Minibinder changes against a Roadblock/LAMTOR2 domain-containing protein, variant by variant

The target is the Roadblock/LAMTOR2 domain-containing protein from Deinococcus, and the sequence used here may be one domain of it.

Target sequence: MPAEASSPALTRLLDTRGVRFAALIGPDNQVIGSAGSAPPDPALVQAAKAVAESLSVTVGGQGLQDLMMDLSGGPVLLTPQQSNVLVVGFDEVGNLGRVRFAVKREISKL

Starting binder sequence: MLYEVALKIEFPESGDKIVIVRLLDAESEEEVRRILRKIMRNAKEILLEFGFDNAIIEVRIKRIGGDNEFYERLEISPEDLQ

Structure prediction before any mutation:
Amino acid sequence: MPAEASSPALTRLLDTRGVRFAALIGPDNQVIGSAGSAPPDPALVQAAKAVAESLSVTVGGQGLQDLMMDLSGGPVLLTPQQSNVLVVGFDEVGNLGRVRFAVKREISKL
Amino acid sequence: MLYEVALKIEFPESGDKIVIVRLLDAESEEEVRRILRKIMRNAKEILLEFGFDNAIIEVRIKRIGGDNEFYERLEISPEDLQ
């Protein structure tokens, strides 16, 4: 498990306009890798993921979907990655489409 | 019948918000009310499990193409952790 080997994809996410940080957070609330400014509290990220999954199960949908948080430091996009969560924070919701495209491009390289 | 389910969680101390929207296909208003209460209970239990003791949970379910709307609001406080 090379912790630093996943850094290039995270660093490339910072090339997207408005992206402030990118982090990969594991199921035990550990930061596996990160780039840019400090990510949000891993506990908040995992709670948001758990709530979103519970909602999807309850309404009869699929549990593997991305979700958006509106945090005081700006919007944050959470995307499932295997057993982890890719967390990308950016400056404003108007950049969401650009950020989602960059995530789709990089997530398979993590 | 299709409904839009919106789950909002706000953390008053930070101003942080989580908003999740999903579709629900339910056959009756009784089913919608039962699902709304389950969503609320599950969200509360999860937030407490992660140690969040100051939060506001809102669930709104609105029939798509209609006027039927169901809404619940619940506040989590430190007493709920005990």

Everything said here about structure and binding rests on computational prediction, and none of it has been measured.

We begin with p.Arg22Ser + p.Ile35Tyr. This variant is predicted to bind about as well as the parent sequence, meaning the best design so far, which at this point is the starting binder. Arg22, on the binder's second strand, lies against the target's Leu55 and Val59 and hydrogen-bonds with Ser56 and Gln65. Serine keeps only Leu55. On the binder's first helix, Ile35 just grazes the target's Thr58, while Tyr35 covers it more fully and the binder's Ile39 loses its own contact there. The larger tyrosine may offset what the short serine gives up, but the pair cannot be separated. The parent sequence stays as it is.

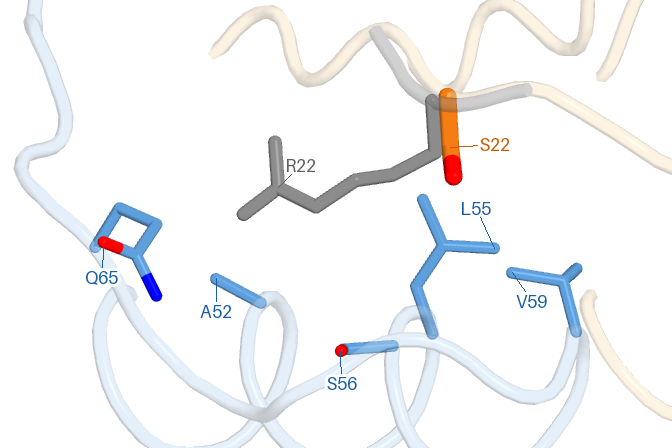
Close-up of p.Arg22Ser, with the old side chain in gray, the new one in orange and the target's Ala52, Leu55, Ser56, Val59 and Gln65 in blue. Only one of the repeated predictions is pictured each time, with dashes for its possible hydrogen bonds; some don't hold up in repeat predictions, and the text doesn't count them.

Next comes p.Leu7Tyr + p.Asp16Ala, which is expected to hurt binding. Position 7 is on the binder's first strand, and tyrosine touches the same target residues as leucine did, Val51 and Leu55. The contacts change more at position 16, on the second strand. Asp16 sits against the target's Leu71 and its side chain hydrogen-bonds to the backbone of Ser72. Ala16 has no such bond and only brushes Leu44, Asp70 and Leu71. A methyl group cannot replace a hydrogen-bonding carboxylate, which is a likely reason, though Tyr7 may share the blame. Neither change is kept.

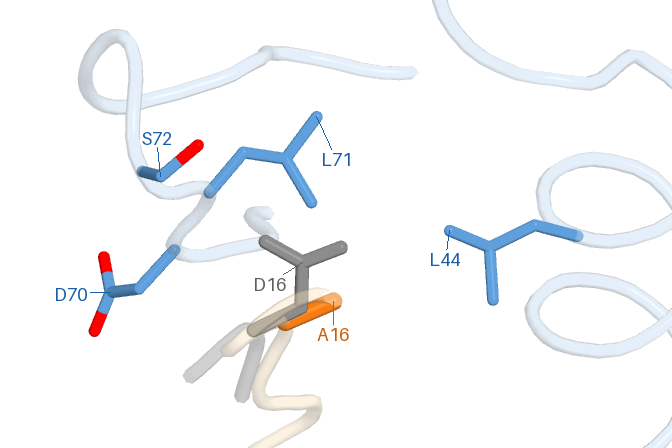
Close-up of p.Asp16Ala, with the target's Leu44, Asp70, Leu71 and Ser72.

The variant p.Lys38Arg is predicted to leave binding about where it was. Lys38 is on the first helix, resting against the target's Thr58, and Arg38 rests there too. Both side chains are long and positively charged, so a similar result is unsurprising. Lysine remains in the parent sequence.

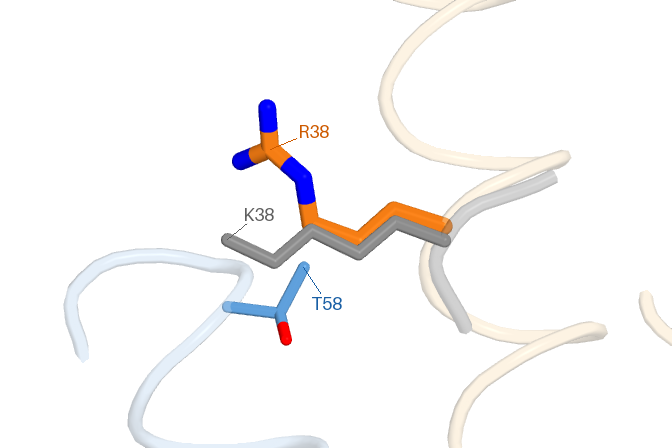
Close-up of p.Lys38Arg, with the target's Thr58.

One helical turn further along is p.Asn42Asp, and here too predicted binding is essentially unchanged. Asn42 hydrogen-bonds with the target's Ser54. Asp42 loses that bond and makes only light contact with Ser54 and Thr58. The inference is that this hydrogen bond contributes little to the predicted binding. Asparagine stays.

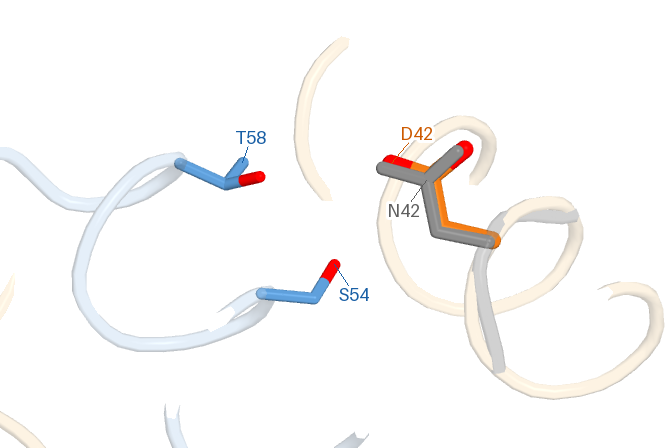
Close-up of p.Asn42Asp, with the target's Ser54 and Thr58.

With p.Leu47Phe, no real difference in binding is expected. Leu47, also on the first helix, has only a slight touch on the target's Ala47. The bigger phenylalanine settles against both Ala47 and Val51, but the binder's Ile9, on the first strand, loses its contact with Val51. One greasy contact seems to be traded for another. The parent sequence keeps leucine.

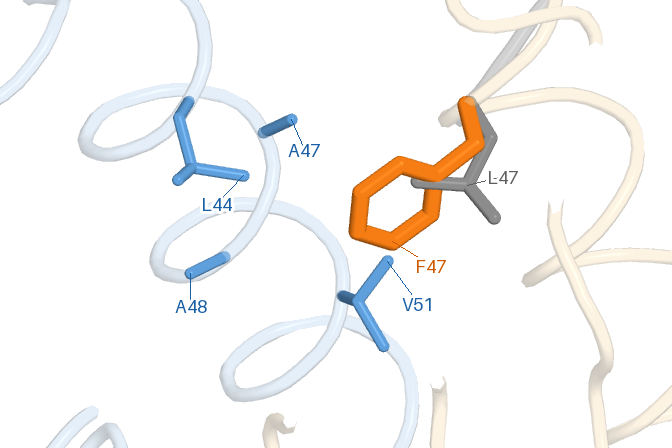
Close-up of p.Leu47Phe, with the target's Leu44, Ala47, Ala48 and Val51.

Position 7 returns in p.Leu7His + p.Leu24Ala, a variant predicted to bind about as well as the parent sequence. His7 gives up the target's Val51 and holds on to Leu55. At the far end of the second strand, Ala24 still reaches Val59, as Leu24 did. Since the main contacts survive in part, the interface may simply absorb these losses of greasy surface. Neither change is carried forward.

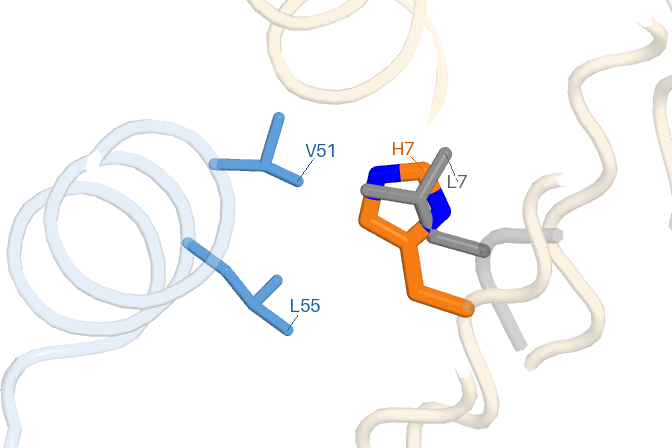
Close-up of p.Leu7His, with the target's Val51 and Leu55.

Then p.Asp16Asn + p.Phe50Met, for which predicted binding again holds level. Asn16 keeps the contact with the target's Leu71 and the side-chain hydrogen bond to the backbone of Ser72, and it adds Leu44. Met50, at the end of the first helix, covers Gln46 and Ala47 just as Phe50 did. In the loop beyond, the binder's Phe52 loses Ala43 and Leu44. Asparagine lacks aspartate's charge but can still hydrogen-bond, which may be what matters at position 16. Both original residues stay.

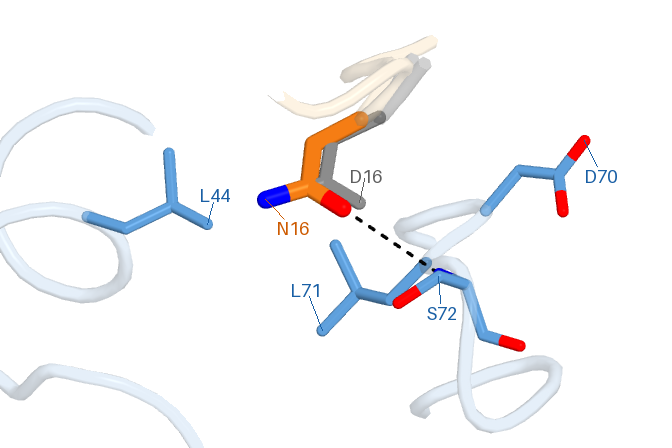
Close-up of p.Asp16Asn, with the target's Leu44, Asp70, Leu71 and Ser72.

The variant p.Leu24Ile + p.Ile35Tyr is expected neither to help nor to hurt noticeably. Ile24 meets the target's Val59 as Leu24 did, being equally greasy and the same size. Tyr35 gains fuller contact with Thr58 and adds Val59, while the binder's Ile39 again lets go of Thr58. The parent sequence is unaltered.

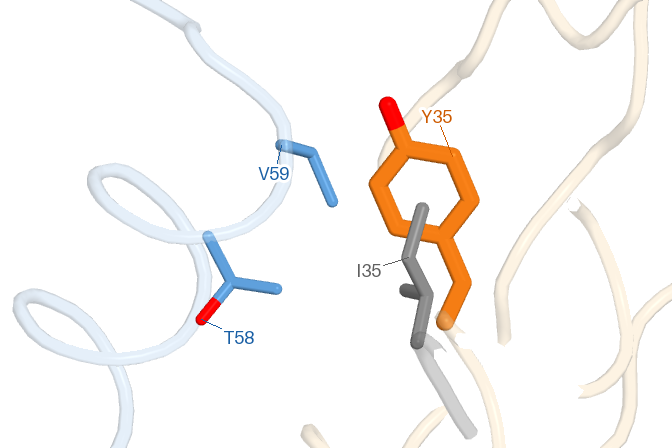
Close-up of p.Ile35Tyr, with the target's Thr58 and Val59.

A single change now, p.Phe50Tyr, and the prediction is about the same binding as before. Both rings lie against the target's Gln46 and Ala47. Tyrosine is phenylalanine plus a hydroxyl, and that addition appears to bring no new contact here. Phenylalanine stays.

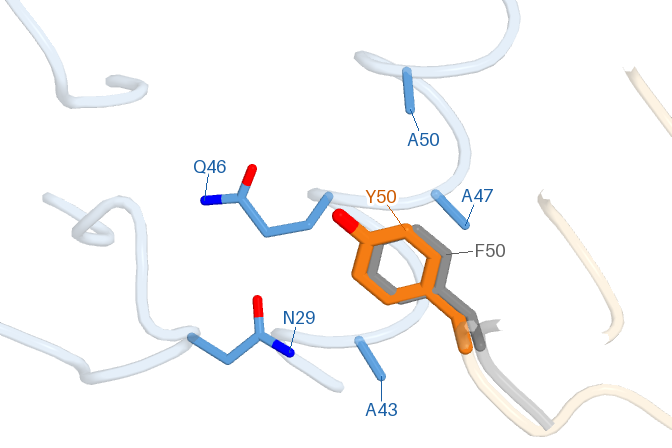
Close-up of p.Phe50Tyr, with the target's Asn29, Ala43, Gln46, Ala47 and Ala50.

In p.Leu7Ala + p.Asn42Ser two side chains are cut back together, and predicted binding is roughly unchanged. Ala7 loses the target's Val51 and retains just a faint touch on Leu55. Ser42 gives up the hydrogen bond with the target's Ser54 and only grazes that residue. The likely reading is that neither side chain carries much of the predicted binding. The parent sequence keeps both.

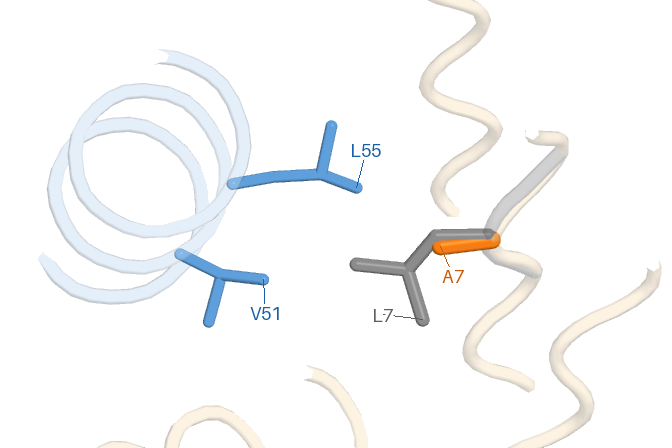
Close-up of p.Leu7Ala, with the target's Val51 and Leu55.

The variant p.Ile20Leu is predicted to match the parent sequence. Ile20 is in the middle of the second strand, facing the target's Val51, Ala52 and Leu55. Leu20 covers all three and also reaches Leu67, while the binder's Leu7 loses Val51. The two residues are equally large and equally greasy, which probably explains the tie. Isoleucine remains.

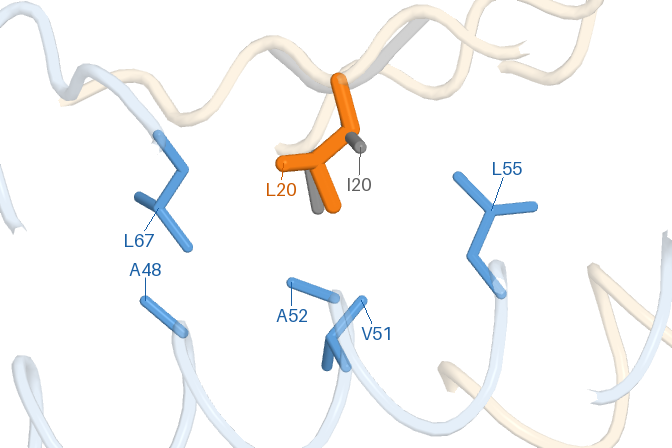
Close-up of p.Ile20Leu, with the target's Ala48, Val51, Ala52, Leu55 and Leu67.

Now p.Asn42Ser on its own, with binding again predicted to be about the same. As before, the hydrogen bond with the target's Ser54 disappears and a light touch is left. Serine is polar but shorter, so it may not reach as far. Asparagine is retained.

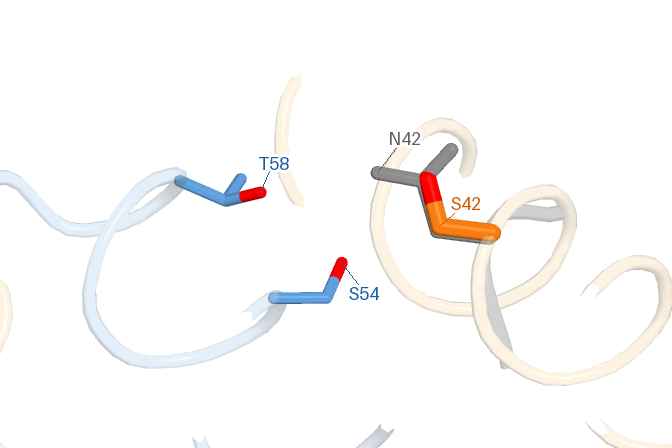
Close-up of p.Asn42Ser, with the target's Ser54 and Thr58.

Moving to the loop after the first helix, p.Phe52Tyr is predicted to improve binding. Phe52 lies against the target's Ala43, Leu44 and Ala47, and Tyr52 keeps only Ala47, so its own contacts do not explain the gain. Elsewhere, the side chain of the binder's Arg22 picks up hydrogen bonds to the backbone of Gln65 and Asp66, and Phe50 reaches Ala50. Those extra polar bonds may contribute. The change is carried forward, so the parent sequence now has Tyr52.

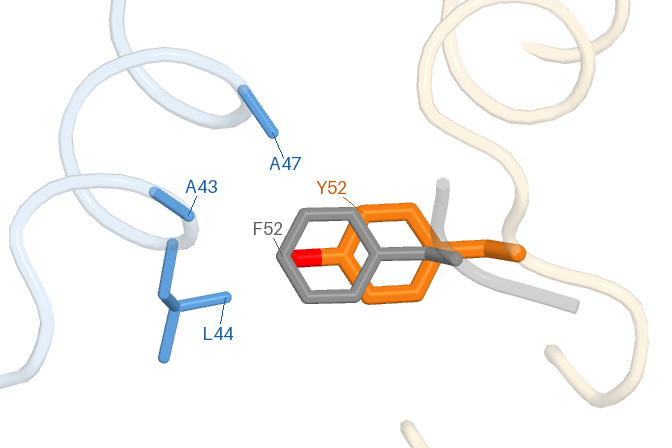
Close-up of p.Phe52Tyr, with the target's Ala43, Leu44 and Ala47.

On that new background comes p.Ile20Arg + p.Ile46Phe, which is predicted to impair binding severely. In the parent sequence Ile20 now touches the target's Leu67 as well as Val51, Ala52 and Leu55. Arg20 loses Val51, though its side chain gains a hydrogen bond to the backbone of Asp66. On the helix, Phe46 keeps Ala50 but exchanges Val51 for Ser54. The backbone hydrogen bond between the binder's Val19 and the target's Met68 is also lost. Placing a positive charge on a greasy patch probably costs more than the new bond returns. Both isoleucines stay.

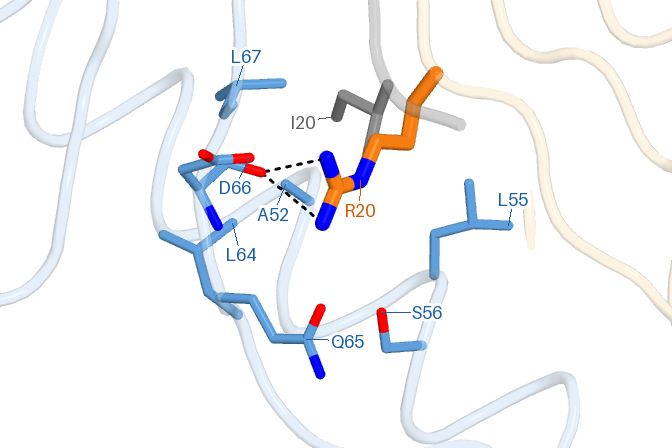
Close-up of p.Ile20Arg in the variant that also carries p.Ile46Phe, with the target's Ala52, Leu55, Ser56, Leu64, Gln65, Asp66 and Leu67.

Taken alone, p.Ile20Arg is still expected to hurt binding, though less badly. Arg20 keeps only Leu55 from the greasy patch and again hydrogen-bonds to the backbone of Asp66. The backbone bond between Val19 and Met68 is missing here too, and the binder's Arg22 loses its bond to the backbone of Gln65. New contacts from Tyr52 to Leu44 do not make up for this. The charge is the likely problem, and the comparison suggests that Phe46 added to the harm. Ile20 stays.

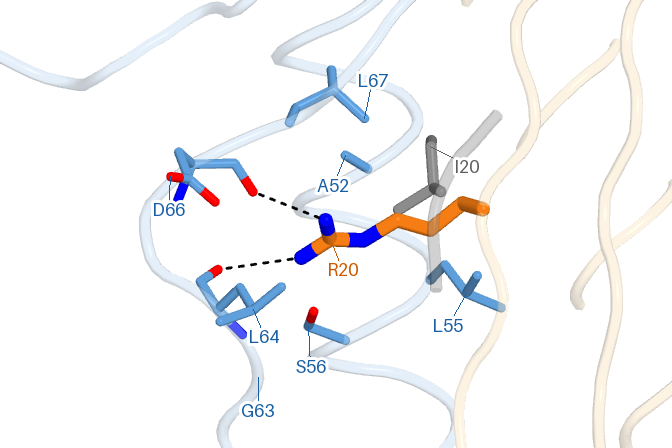
Close-up of p.Ile20Arg as a single change, with the target's Ala52, Leu55, Ser56, Gly63, Leu64, Asp66 and Leu67.

Now p.Val19Phe + p.Phe50His, a variant predicted to improve binding. Phe19 keeps the backbone hydrogen bond with the target's Met68. His50 is left with Ala47 alone, where Phe50 also touched Gln46 and Ala50. The binder's Tyr52 gains Leu44, and Leu7 loses Val51. These contacts do not account for the gain, and nothing tells us which change matters. Both join Tyr52 in the parent sequence.

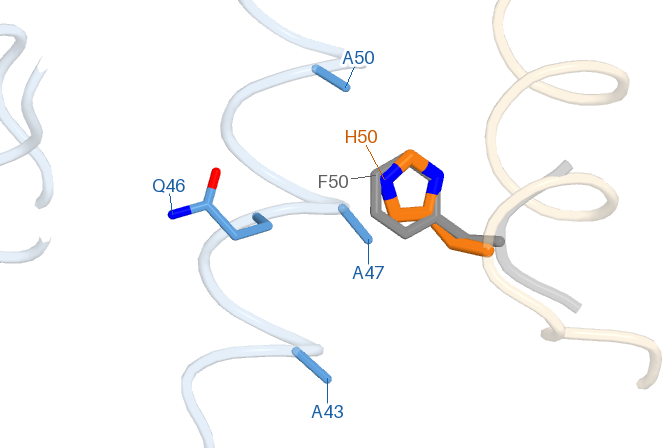
Close-up of p.Phe50His, with the target's Ala43, Gln46, Ala47 and Ala50.

That makes this the best design of the series, with p.Val19Phe, p.Phe50His and p.Phe52Tyr together. It is predicted to bind far better than the starting binder.

Final binder sequence: MLYEVALKIEFPESGDKIFIVRLLDAESEEEVRRILRKIMRNAKEILLEHGYDNAIIEVRIKRIGGDNEFYERLEISPEDLQ

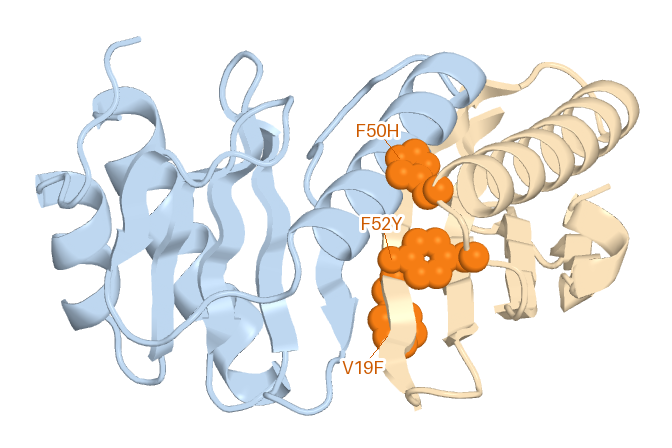
The whole final complex, target in pale blue and binder in pale orange, with the side chains that differ from the start shown as orange spheres.

So what does this target want from a binder? The predictions favor a greasy, uncharged side chain at position 20, against the target's Val51, Ala52, Leu55 and Leu67. Isoleucine and leucine both serve, and arginine is the clearest thing to avoid. Isoleucine at 46 suits Ala50 and Val51, while phenylalanine there looks risky. At 16, a side chain that can hydrogen-bond to the backbone of Ser72 seems wise: aspartate and asparagine both keep that bond, and the doubt about alanine remains because it was tried only alongside Tyr7.

Tyrosine at 52 is the one gain tied to a single change. Phe19 and His50 are favored as a pair, with the credit unassigned. Positions 38 and 42 tolerate the single changes tried, as does 47, and positions 7, 24 and 35 look forgiving in most of their pairings. Arg22 is worth keeping for its hydrogen bonds around Ser56, Gln65 and Asp66, although serine there, paired with Tyr35, cost nothing visible on the starting binder. Finally, the second strand's backbone bonds to Met68 and Asp70 are worth preserving, since the one to Met68 was lost in both variants with Arg20.